# Replacements in an antibody Fv against L-dopachrome isomerase

The target is L-dopachrome isomerase from Gammaproteobacteria: MPYLKIDTNVSLSYDQKEELMIACSQLLSQLLQKPENYVMISVRAGAHMLFGGTTDPCAYLEFKSLGLPESSTPVFSEAVTKLLAKHTEIDKSRIYTEFSAPERHMWGWNGGTF

The starting Fv, numbered sequentially along each chain (H: heavy, L: light; target residues take no prefix): VH: QVQLQQSGPGLVKPSGTLSLTCAVSGASISEWRYMSWVRQSPGRGLEWIGGIFYNGVSFYSPSLKSRVTMSVDQPKNQFSLHLTSVTAADTAVYYCARIALSNFYWGQGTLVTVSS VL: DIQLTQSPSSLSVSVGDRVTITCRASQAIGKQLAWYQQKPGKAPKLLLYAADKLQSGVPSRFSGSGSGTDFTLTISSLQPEDFATYYCQHYGIRLFFGGGTKVEIK

A model of the two together, with the target as the first chain:
Amino acid sequence: MPYLKIDTNVSLSYDQKEELMIACSQLLSQLLQKPENYVMISVRAGAHMLFGGTTDPCAYLEFKSLGLPESSTPVFSEAVTKLLAKHTEIDKSRIYTEFSAPERHMWGWNGGTF
Amino acid sequence: QVQLQQSGPGLVKPSGTLSLTCAVSGASISEWRYMSWVRQSPGRGLEWIGGIFYNGVSFYSPSLKSRVTMSVDQPKNQFSLHLTSVTAADTAVYYCARIALSNFYWGQGTLVTVSS
Amino acid sequence: DIQLTQSPSSLSVSVGDRVTITCRASQAIGKQLAWYQQKPGKAPKLLLYAADKLQSGVPSRFSGSGSGTDFTLTISSLQPEDFATYYCQHYGIRLFFGGGTKVEIK
Repeated sequence: MPYLKIDTNVSLSYDQKEELMIACSQLLSQLLQKPENYVMISVRAGAHMLFGGTTDPCAYLEFKSLGLPESSTPVFSEAVTKLLAKHTEIDKSRIYTEFSAPERHMWGWNGGTF
Repeated sequence: QVQLQQSGPGLVKPSGTLSLTCAVSGASISEWRYMSWVRQSPGRGLEWIGGIFYNGVSFYSPSLKSRVTMSVDQPKNQFSLHLTSVTAADTAVYYCARIALSNFYWGQGTLVTVSS
Repeated sequence: DIQLTQSPSSLSVSVGDRVTITCRASQAIGKQLAWYQQKPGKAPKLLLYAADKLQSGVPSRFSGSGSGTDFTLTISSLQPEDFATYYCQHYGIRLFFGGGTKVEIK
């Protein structure tokens, strides 16, 4: 069950957020080879953020999935960073991504666990 | 029924630019999300060249990155490959492809020969 | 980069034989592996995807197994039309291919 959370201090319009979320959902489906109906995207734009002592554009991403292949995180990092930079014009050096692969029994869905 | 129809010249001079286009029918490239180019030669086998999302975000093989670009033309439902500074080592059959989940579509292939 | 090592590189076999081809990935790839058949002058033809899922129209004598790093393609009883080269492929954003296994008449 892929999940990407995006926190950024960049302000985005309703349409910009929608375009970003649609693009991210498609990207995660391709990266993980999981059906898009299992993908969740969350965008929190306009946040109050400081990075490197400045409020210049930045973002923090949480990328989670059951069975996330840890050997592939360099490819995942490149992909989500490129997509976000294109949609927000945030400098790639000011984007952090955290990857995690929860244990199946620690991930709930439909009132149960995996 | 989905079809990938390739077009482009089959002969390219050394140091020139290889340019190929893949036209998609029966599906929209915006619904496909990600499209790829692959080539095959006797000496190197099957080799991924790169891939591109419908919105222009692209990924290239490290060995070809300095010489390759790709583009998408959403109105024409097409995507294209450009490989610069070609040599005889770039002689191959080139394929466009859509490879994701259960959707595996290949173009017909284009033999491109690099020769004077 | 992910490397796919196919074994054997070639086979000399007879019609009716059981054929087994292996593909080993240098890193765990889950089930993101496909198998192709290719005949001279033709594009690769998909046999299986997701390691063990048979593509529509492919005869049931073809089967696949594996997860992680070790994968197997099996042809239960070789037919005359099955003499070809077989490739494994890892797919996602980047595509990686095995070196191929040529299946020839003994």

Every structure here, and every gain, loss or neutral effect, is a computational estimate rather than a measurement.

## H:L101->G + L:G92->R

H:L101, in CDR-H3, lies against Q33 and K34 and hydrogen-bonds to Q33 through its backbone. L:G92, in CDR-L3, makes a backbone hydrogen bond to Q30. What follows from shrinking one and enlarging the other?

Predicted binding is weaker, and no reliable pose emerges. Glycine may give up useful packing, or arginine may crowd the backbone's approach to Q30; the pair cannot separate these explanations.

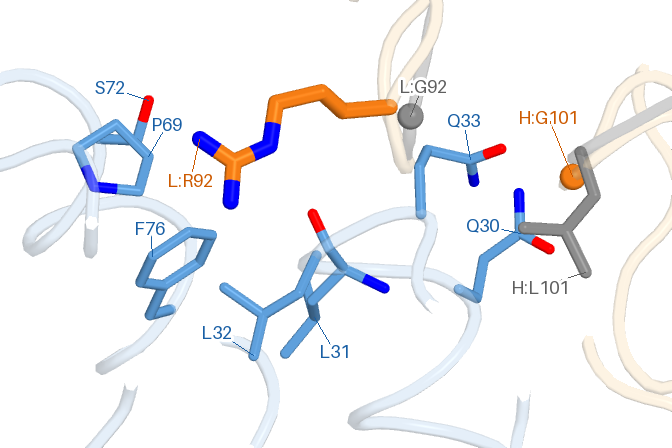
H:L101->G + L:G92->R overlaid on the earlier pose near Q30, L31, L32 and Q33, with old side chains gray, new ones orange and target residues blue. Only one of the repeated predictions is pictured each time, with dashes for its possible hydrogen bonds; some don't hold up in repeat predictions, and the text doesn't count them.

## H:R33->D + H:S58->R

H:R33, in CDR-H1, touches Q26 and forms a salt bridge with E36. The backbone of H:S58, in CDR-H2, hydrogen-bonds to K82. How do these changes of charge fare?

The variant underperforms in silico and has no dependable pose. Each replacement puts like charges near each other, aspartate by E36 and arginine by K82, so either could be responsible.

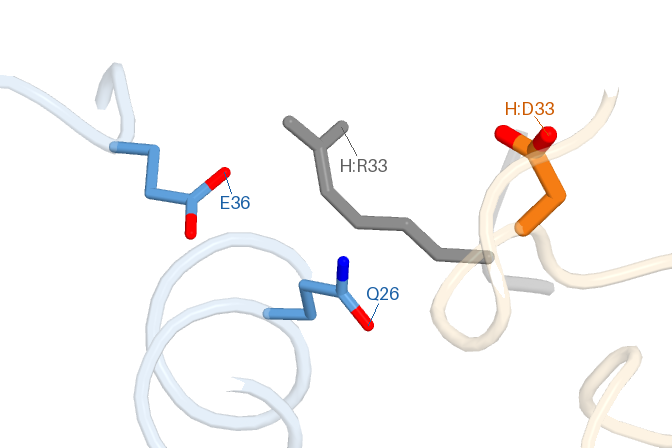
H:R33->D overlaid on the earlier pose, with Q26 and E36.

## H:L101->Q

The working design is still the starting one, with H:L101 against Q33 and K34. Can a polar glutamine serve on this polar loop?

The predicted effect is negative, and the pose is uncertain. Leucine probably covers the nonpolar stems of these side chains better than an amide does.

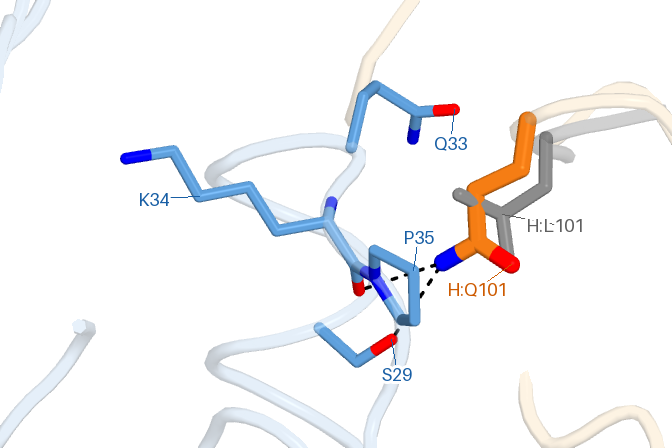
H:L101->Q beside S29, Q33, K34 and P35.

## H:Y34->W

The ring of H:Y34, in CDR-H1, rests against Q30. What does a larger aromatic do here?

By the model, this variant is less likely to bind, and it cannot be placed with confidence. Several binder residues converge on Q30, perhaps leaving too little room for an indole.

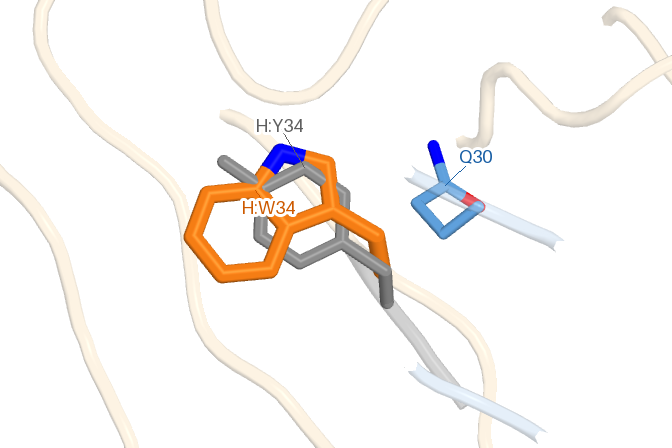
H:Y34->W overlaid on the earlier pose next to Q30.

## H:L101->I

Isoleucine matches the size and hydrophobicity of the leucine touching Q33 and K34. Are the two interchangeable?

Predicted binding is reduced, with no trustworthy pose. Taken with the glutamine result, this suggests that leucine's shape matters as well as its hydrophobicity: isoleucine branches closer to the backbone that bonds to Q33.

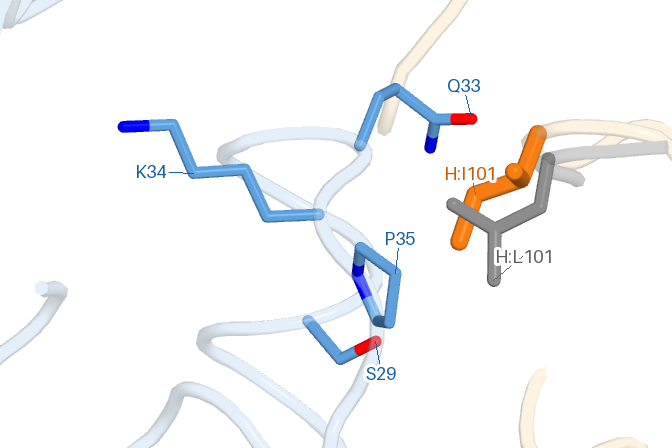
H:L101->I among S29, Q33, K34 and P35.

## L:Y91->H

L:Y91, in CDR-L3, also lies against Q33. What happens with a smaller, more polar ring?

The variant underperforms in silico, and its placement is unresolved. Histidine may offer Q33 too little surface to rest on.

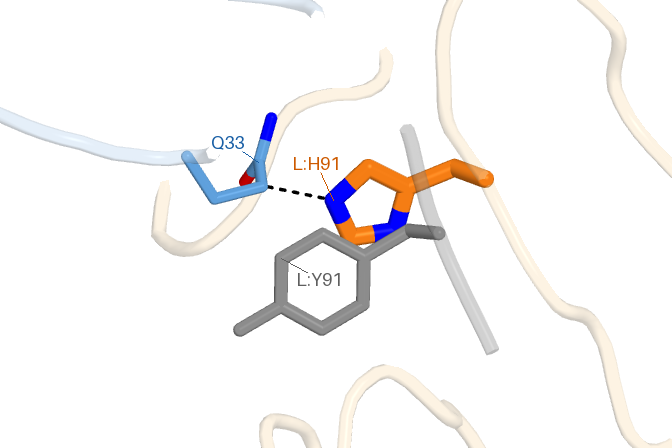
L:Y91->H alongside Q33.

## H:N55->Q

H:N55, in CDR-H2, makes a backbone hydrogen bond to K86. Does lengthening its side chain by a methylene matter?

Predicted binding is weaker, and no convincing pose is found. The old contacts do not explain why, though a longer, flexible amide may add little useful packing.

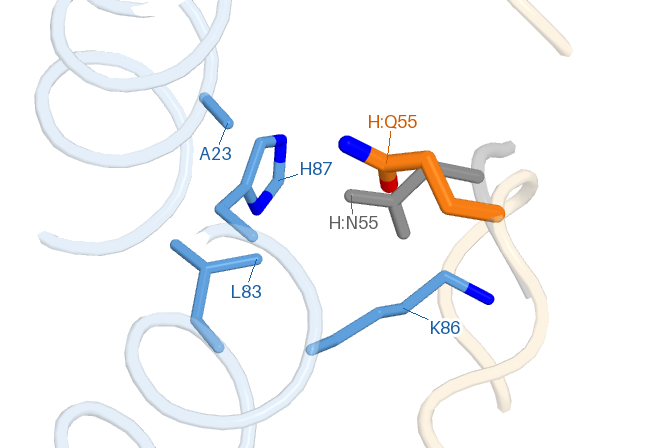
H:N55->Q near A23, L83, K86 and H87.

## H:S58->D

H:S58 meets K82 through a backbone hydrogen bond. What does a negative charge do at this position?

Predicted binding is improved, and the variant becomes the working design. Aspartate keeps the backbone bond, while a hydrogen bond from H:R98 to Q30 disappears. No salt bridge is seen in this structure, but general attraction to the lysine is a plausible cause.

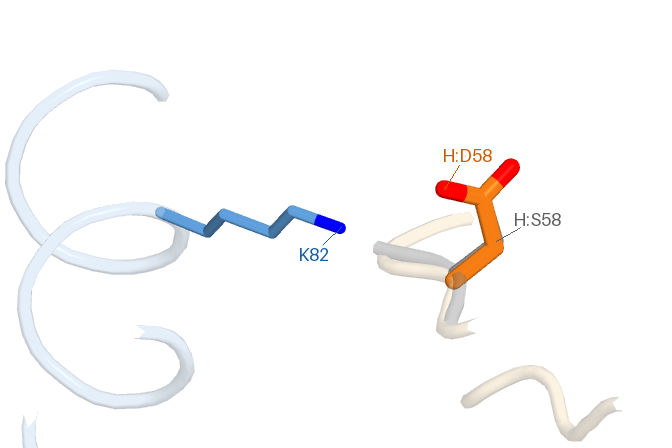
H:S58->D next to K82.

## H:V57->L

In the working design, H:V57 of CDR-H2 touches K86. How does a longer hydrophobic side chain fare?

It outperforms valine in silico and is carried forward. Leucine settles against K82 and L83, and H:D58 now forms a salt bridge with K82, although H:N55 loses its backbone bond to K86. The extra reach probably seats the loop better on this helix.

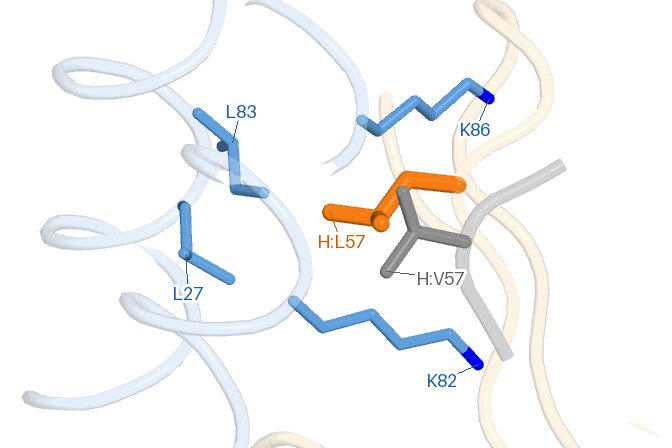
H:V57->L with L27, K82, L83 and K86.

## H:L57->E

H:L57 contacts K82 and L83, with K86 nearby. Would an acid suit a position close to these lysines?

The predicted effect is strongly negative, and the pose becomes unreliable, so leucine stays. This position apparently needs to cover L83 and the hydrocarbon stem of K82, where a carboxylate would be costly to bury.

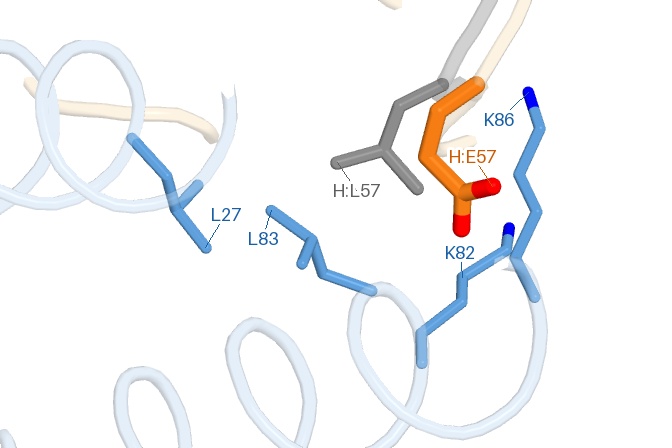
H:L57->E overlaid on the earlier pose among L27, K82, L83 and K86.

## H:R33->K

H:R33 touches Q26 and pairs with E36. Can lysine, also positive, stand in?

Predicted binding is essentially unchanged, and the working design keeps arginine. Lysine retains the Q26 contact but lacks the salt bridge, suggesting that this particular ion pair contributes little.

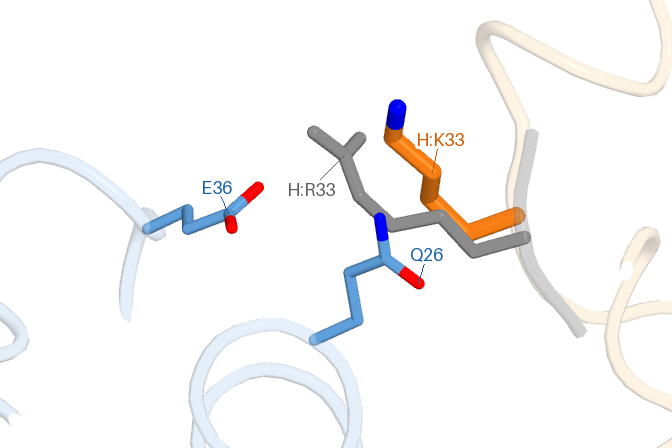
H:R33->K with Q26 and E36.

## H:N55->W

H:N55 now only grazes A23 and K86. What comes of putting the largest side chain there?

Predicted binding is stronger, and tryptophan joins the working design. It lies against A23, L83 and H87 and hydrogen-bonds to Q26. Elsewhere, H:Y54 loses its packing against Q26, and L:Q27 gains a hydrogen bond to the backbone of S71. The broad indole seems to fill space between the helices that neither asparagine nor glutamine could cover.

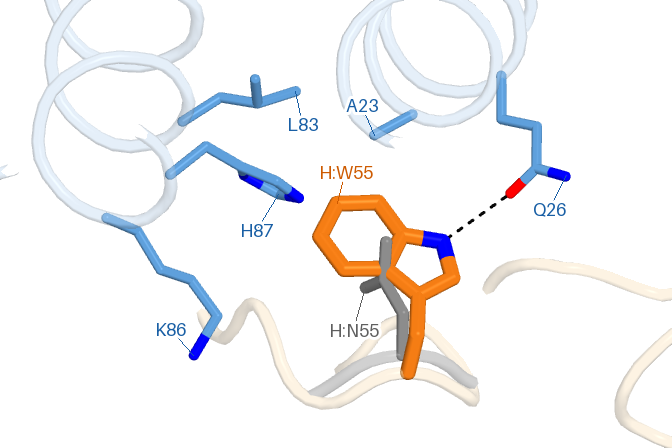
H:N55->W among A23, Q26, L83, K86 and H87.

## L:G30->D + L:I93->L

L:G30, in CDR-L1, has no lasting contact with the target, while L:I93, in CDR-L3, touches L27, Q30 and L31. What do an added acid and a shifted branch do together?

The model rates this variant more likely to bind, and both replacements are kept. L:L93 contacts L31 and V75, L:D30 still has no steady partner, and L:Q27 loses its bond to the S71 backbone. Leucine may fit the hydrophobic patch better, but an indirect effect of aspartate cannot be excluded.

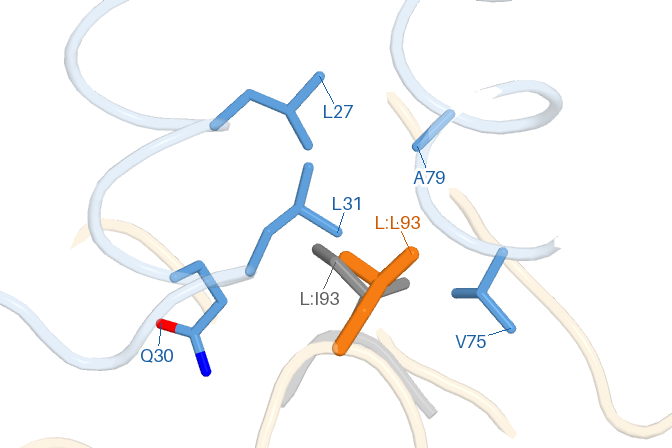
L:I93->L with L27, Q30, L31, V75 and A79.

## H:Y34->K + H:F53->Y

H:Y34 rests against Q30, and H:F53, in CDR-H2, covers Q26, L27 and Q30. How does the interface respond to a charge at the first and a hydroxyl at the second?

Predicted binding is much weaker, with no credible pose, and neither replacement is adopted. Lysine removes an aromatic face from Q30, while tyrosine may push a hydroxyl toward the nonpolar L27. Either or both could account for the drop.

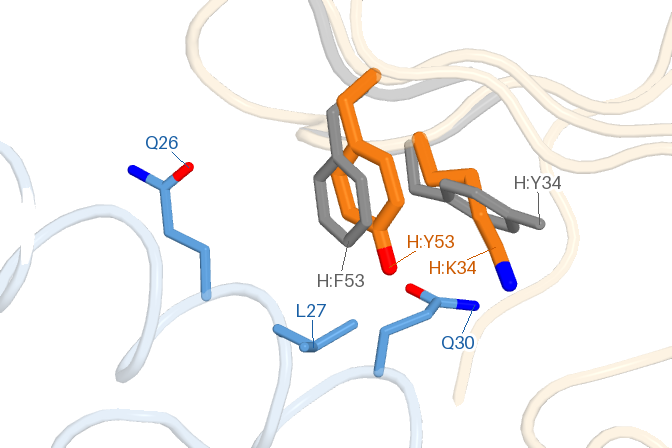
H:Y34->K + H:F53->Y overlaid on the earlier pose near Q26, L27 and Q30.

## H:R33->K, with H:W55, L:D30 and L:L93 present

H:R33 still touches Q26 and bridges to E36. Does lysine behave differently in the current working design?

The predicted effect is about neutral, so arginine remains. Lysine again keeps only the Q26 contact, supporting the inference that the salt bridge is dispensable when a long, positive side chain stays in place.

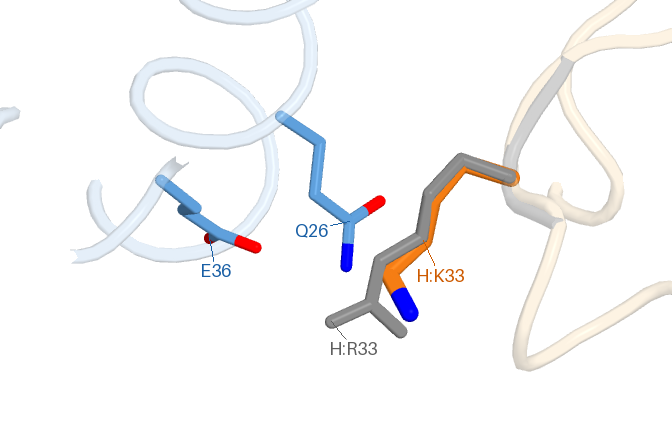
H:R33->K beside Q26 and E36.

## H:F53->E + H:D58->E

H:F53 spans Q26, L27 and Q30, and H:D58 holds K82 by a backbone hydrogen bond and a salt bridge. What does glutamate at both positions do?

The variant underperforms by a wide margin in silico, lacks a reliable pose and is set aside. Trading a ring for a charge against L27 seems the likelier cause, though the longer acid could also upset the pairing with K82.

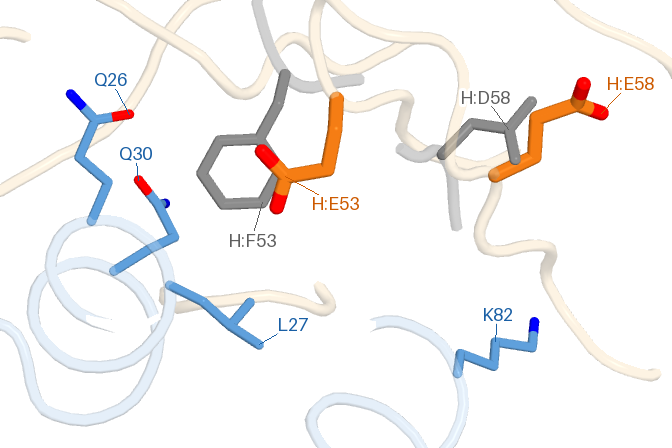
H:F53->E + H:D58->E with Q26, L27, Q30 and K82.

## L:Q32->N + L:A51->V

L:Q32, in CDR-L1, touches Q33, whereas L:A51, in CDR-L2, makes no regular contact with the target. What results from a shorter amide and a bulkier hydrophobic residue?

Predicted binding is improved, and both enter the working design. L:N32 keeps the Q33 contact and adds a hydrogen bond to the backbone of the target's L32, while L:D30 now reaches P69. The shorter amide may be better placed for that bond. L:V51 stays off the target but could help position the loops, so the credit cannot be assigned.

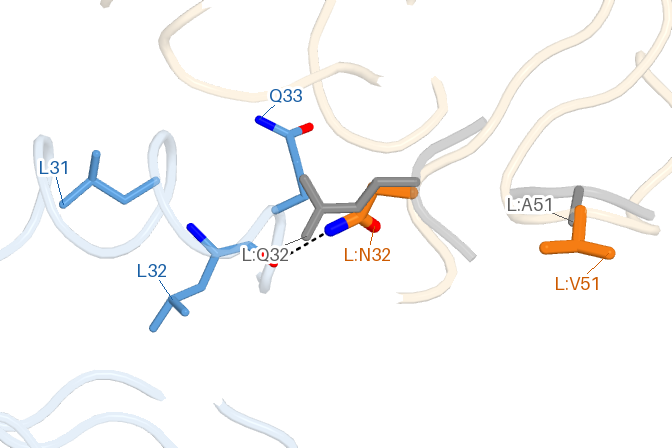
L:Q32->N + L:A51->V with the target's L31, L32 and Q33.

## The resulting design

The best design overall carries H:N55->W + H:V57->L + H:S58->D + L:G30->D + L:Q32->N + L:A51->V + L:I93->L. Its predicted binding is far stronger than that of the starting Fv, and its interface is modelled with confidence.

Its sequence is: VH: QVQLQQSGPGLVKPSGTLSLTCAVSGASISEWRYMSWVRQSPGRGLEWIGGIFYWGLDFYSPSLKSRVTMSVDQPKNQFSLHLTSVTAADTAVYYCARIALSNFYWGQGTLVTVSS VL: DIQLTQSPSSLSVSVGDRVTITCRASQAIDKNLAWYQQKPGKAPKLLLYAVDKLQSGVPSRFSGSGSGTDFTLTISSLQPEDFATYYCQHYGLRLFFGGGTKVEIK

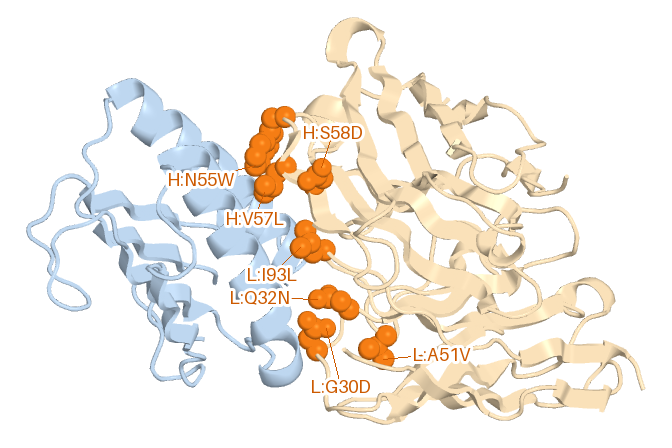
The whole final complex, with the target pale blue, the binder pale orange and side chains that differ from the start as orange spheres.

## What this target wants

Around Q26, L27 and Q30, the predictions favor keeping the aromatic rings of H:Y34 and H:F53, with the backbones of H:I99 and L:G92 free to bond to Q30. On the loop carrying Q33, they favor leucine at H:101 and tyrosine at L:91. Even conservative replacements there reduce predicted binding.

The clearest computed gains come from CDR-H2: a large aromatic at H:55 against A23 and L83, a leucine at H:57 against K82 and L83, and an aspartate at H:58 to pair with K82. In the light chain, the model favors leucine at L:93 against L31 and V75, and asparagine at L:32 for the target's backbone, though each was tested only alongside another replacement. Arginine and lysine serve about equally at H:33.

The predictions argue against extra bulk at H:34, a longer amide at H:55 and a charge at H:57. Less certainly, since the evidence comes from pairs, they also disfavor polar groups at H:53, lysine at H:34, arginine at L:92 and like charges facing E36 or K82.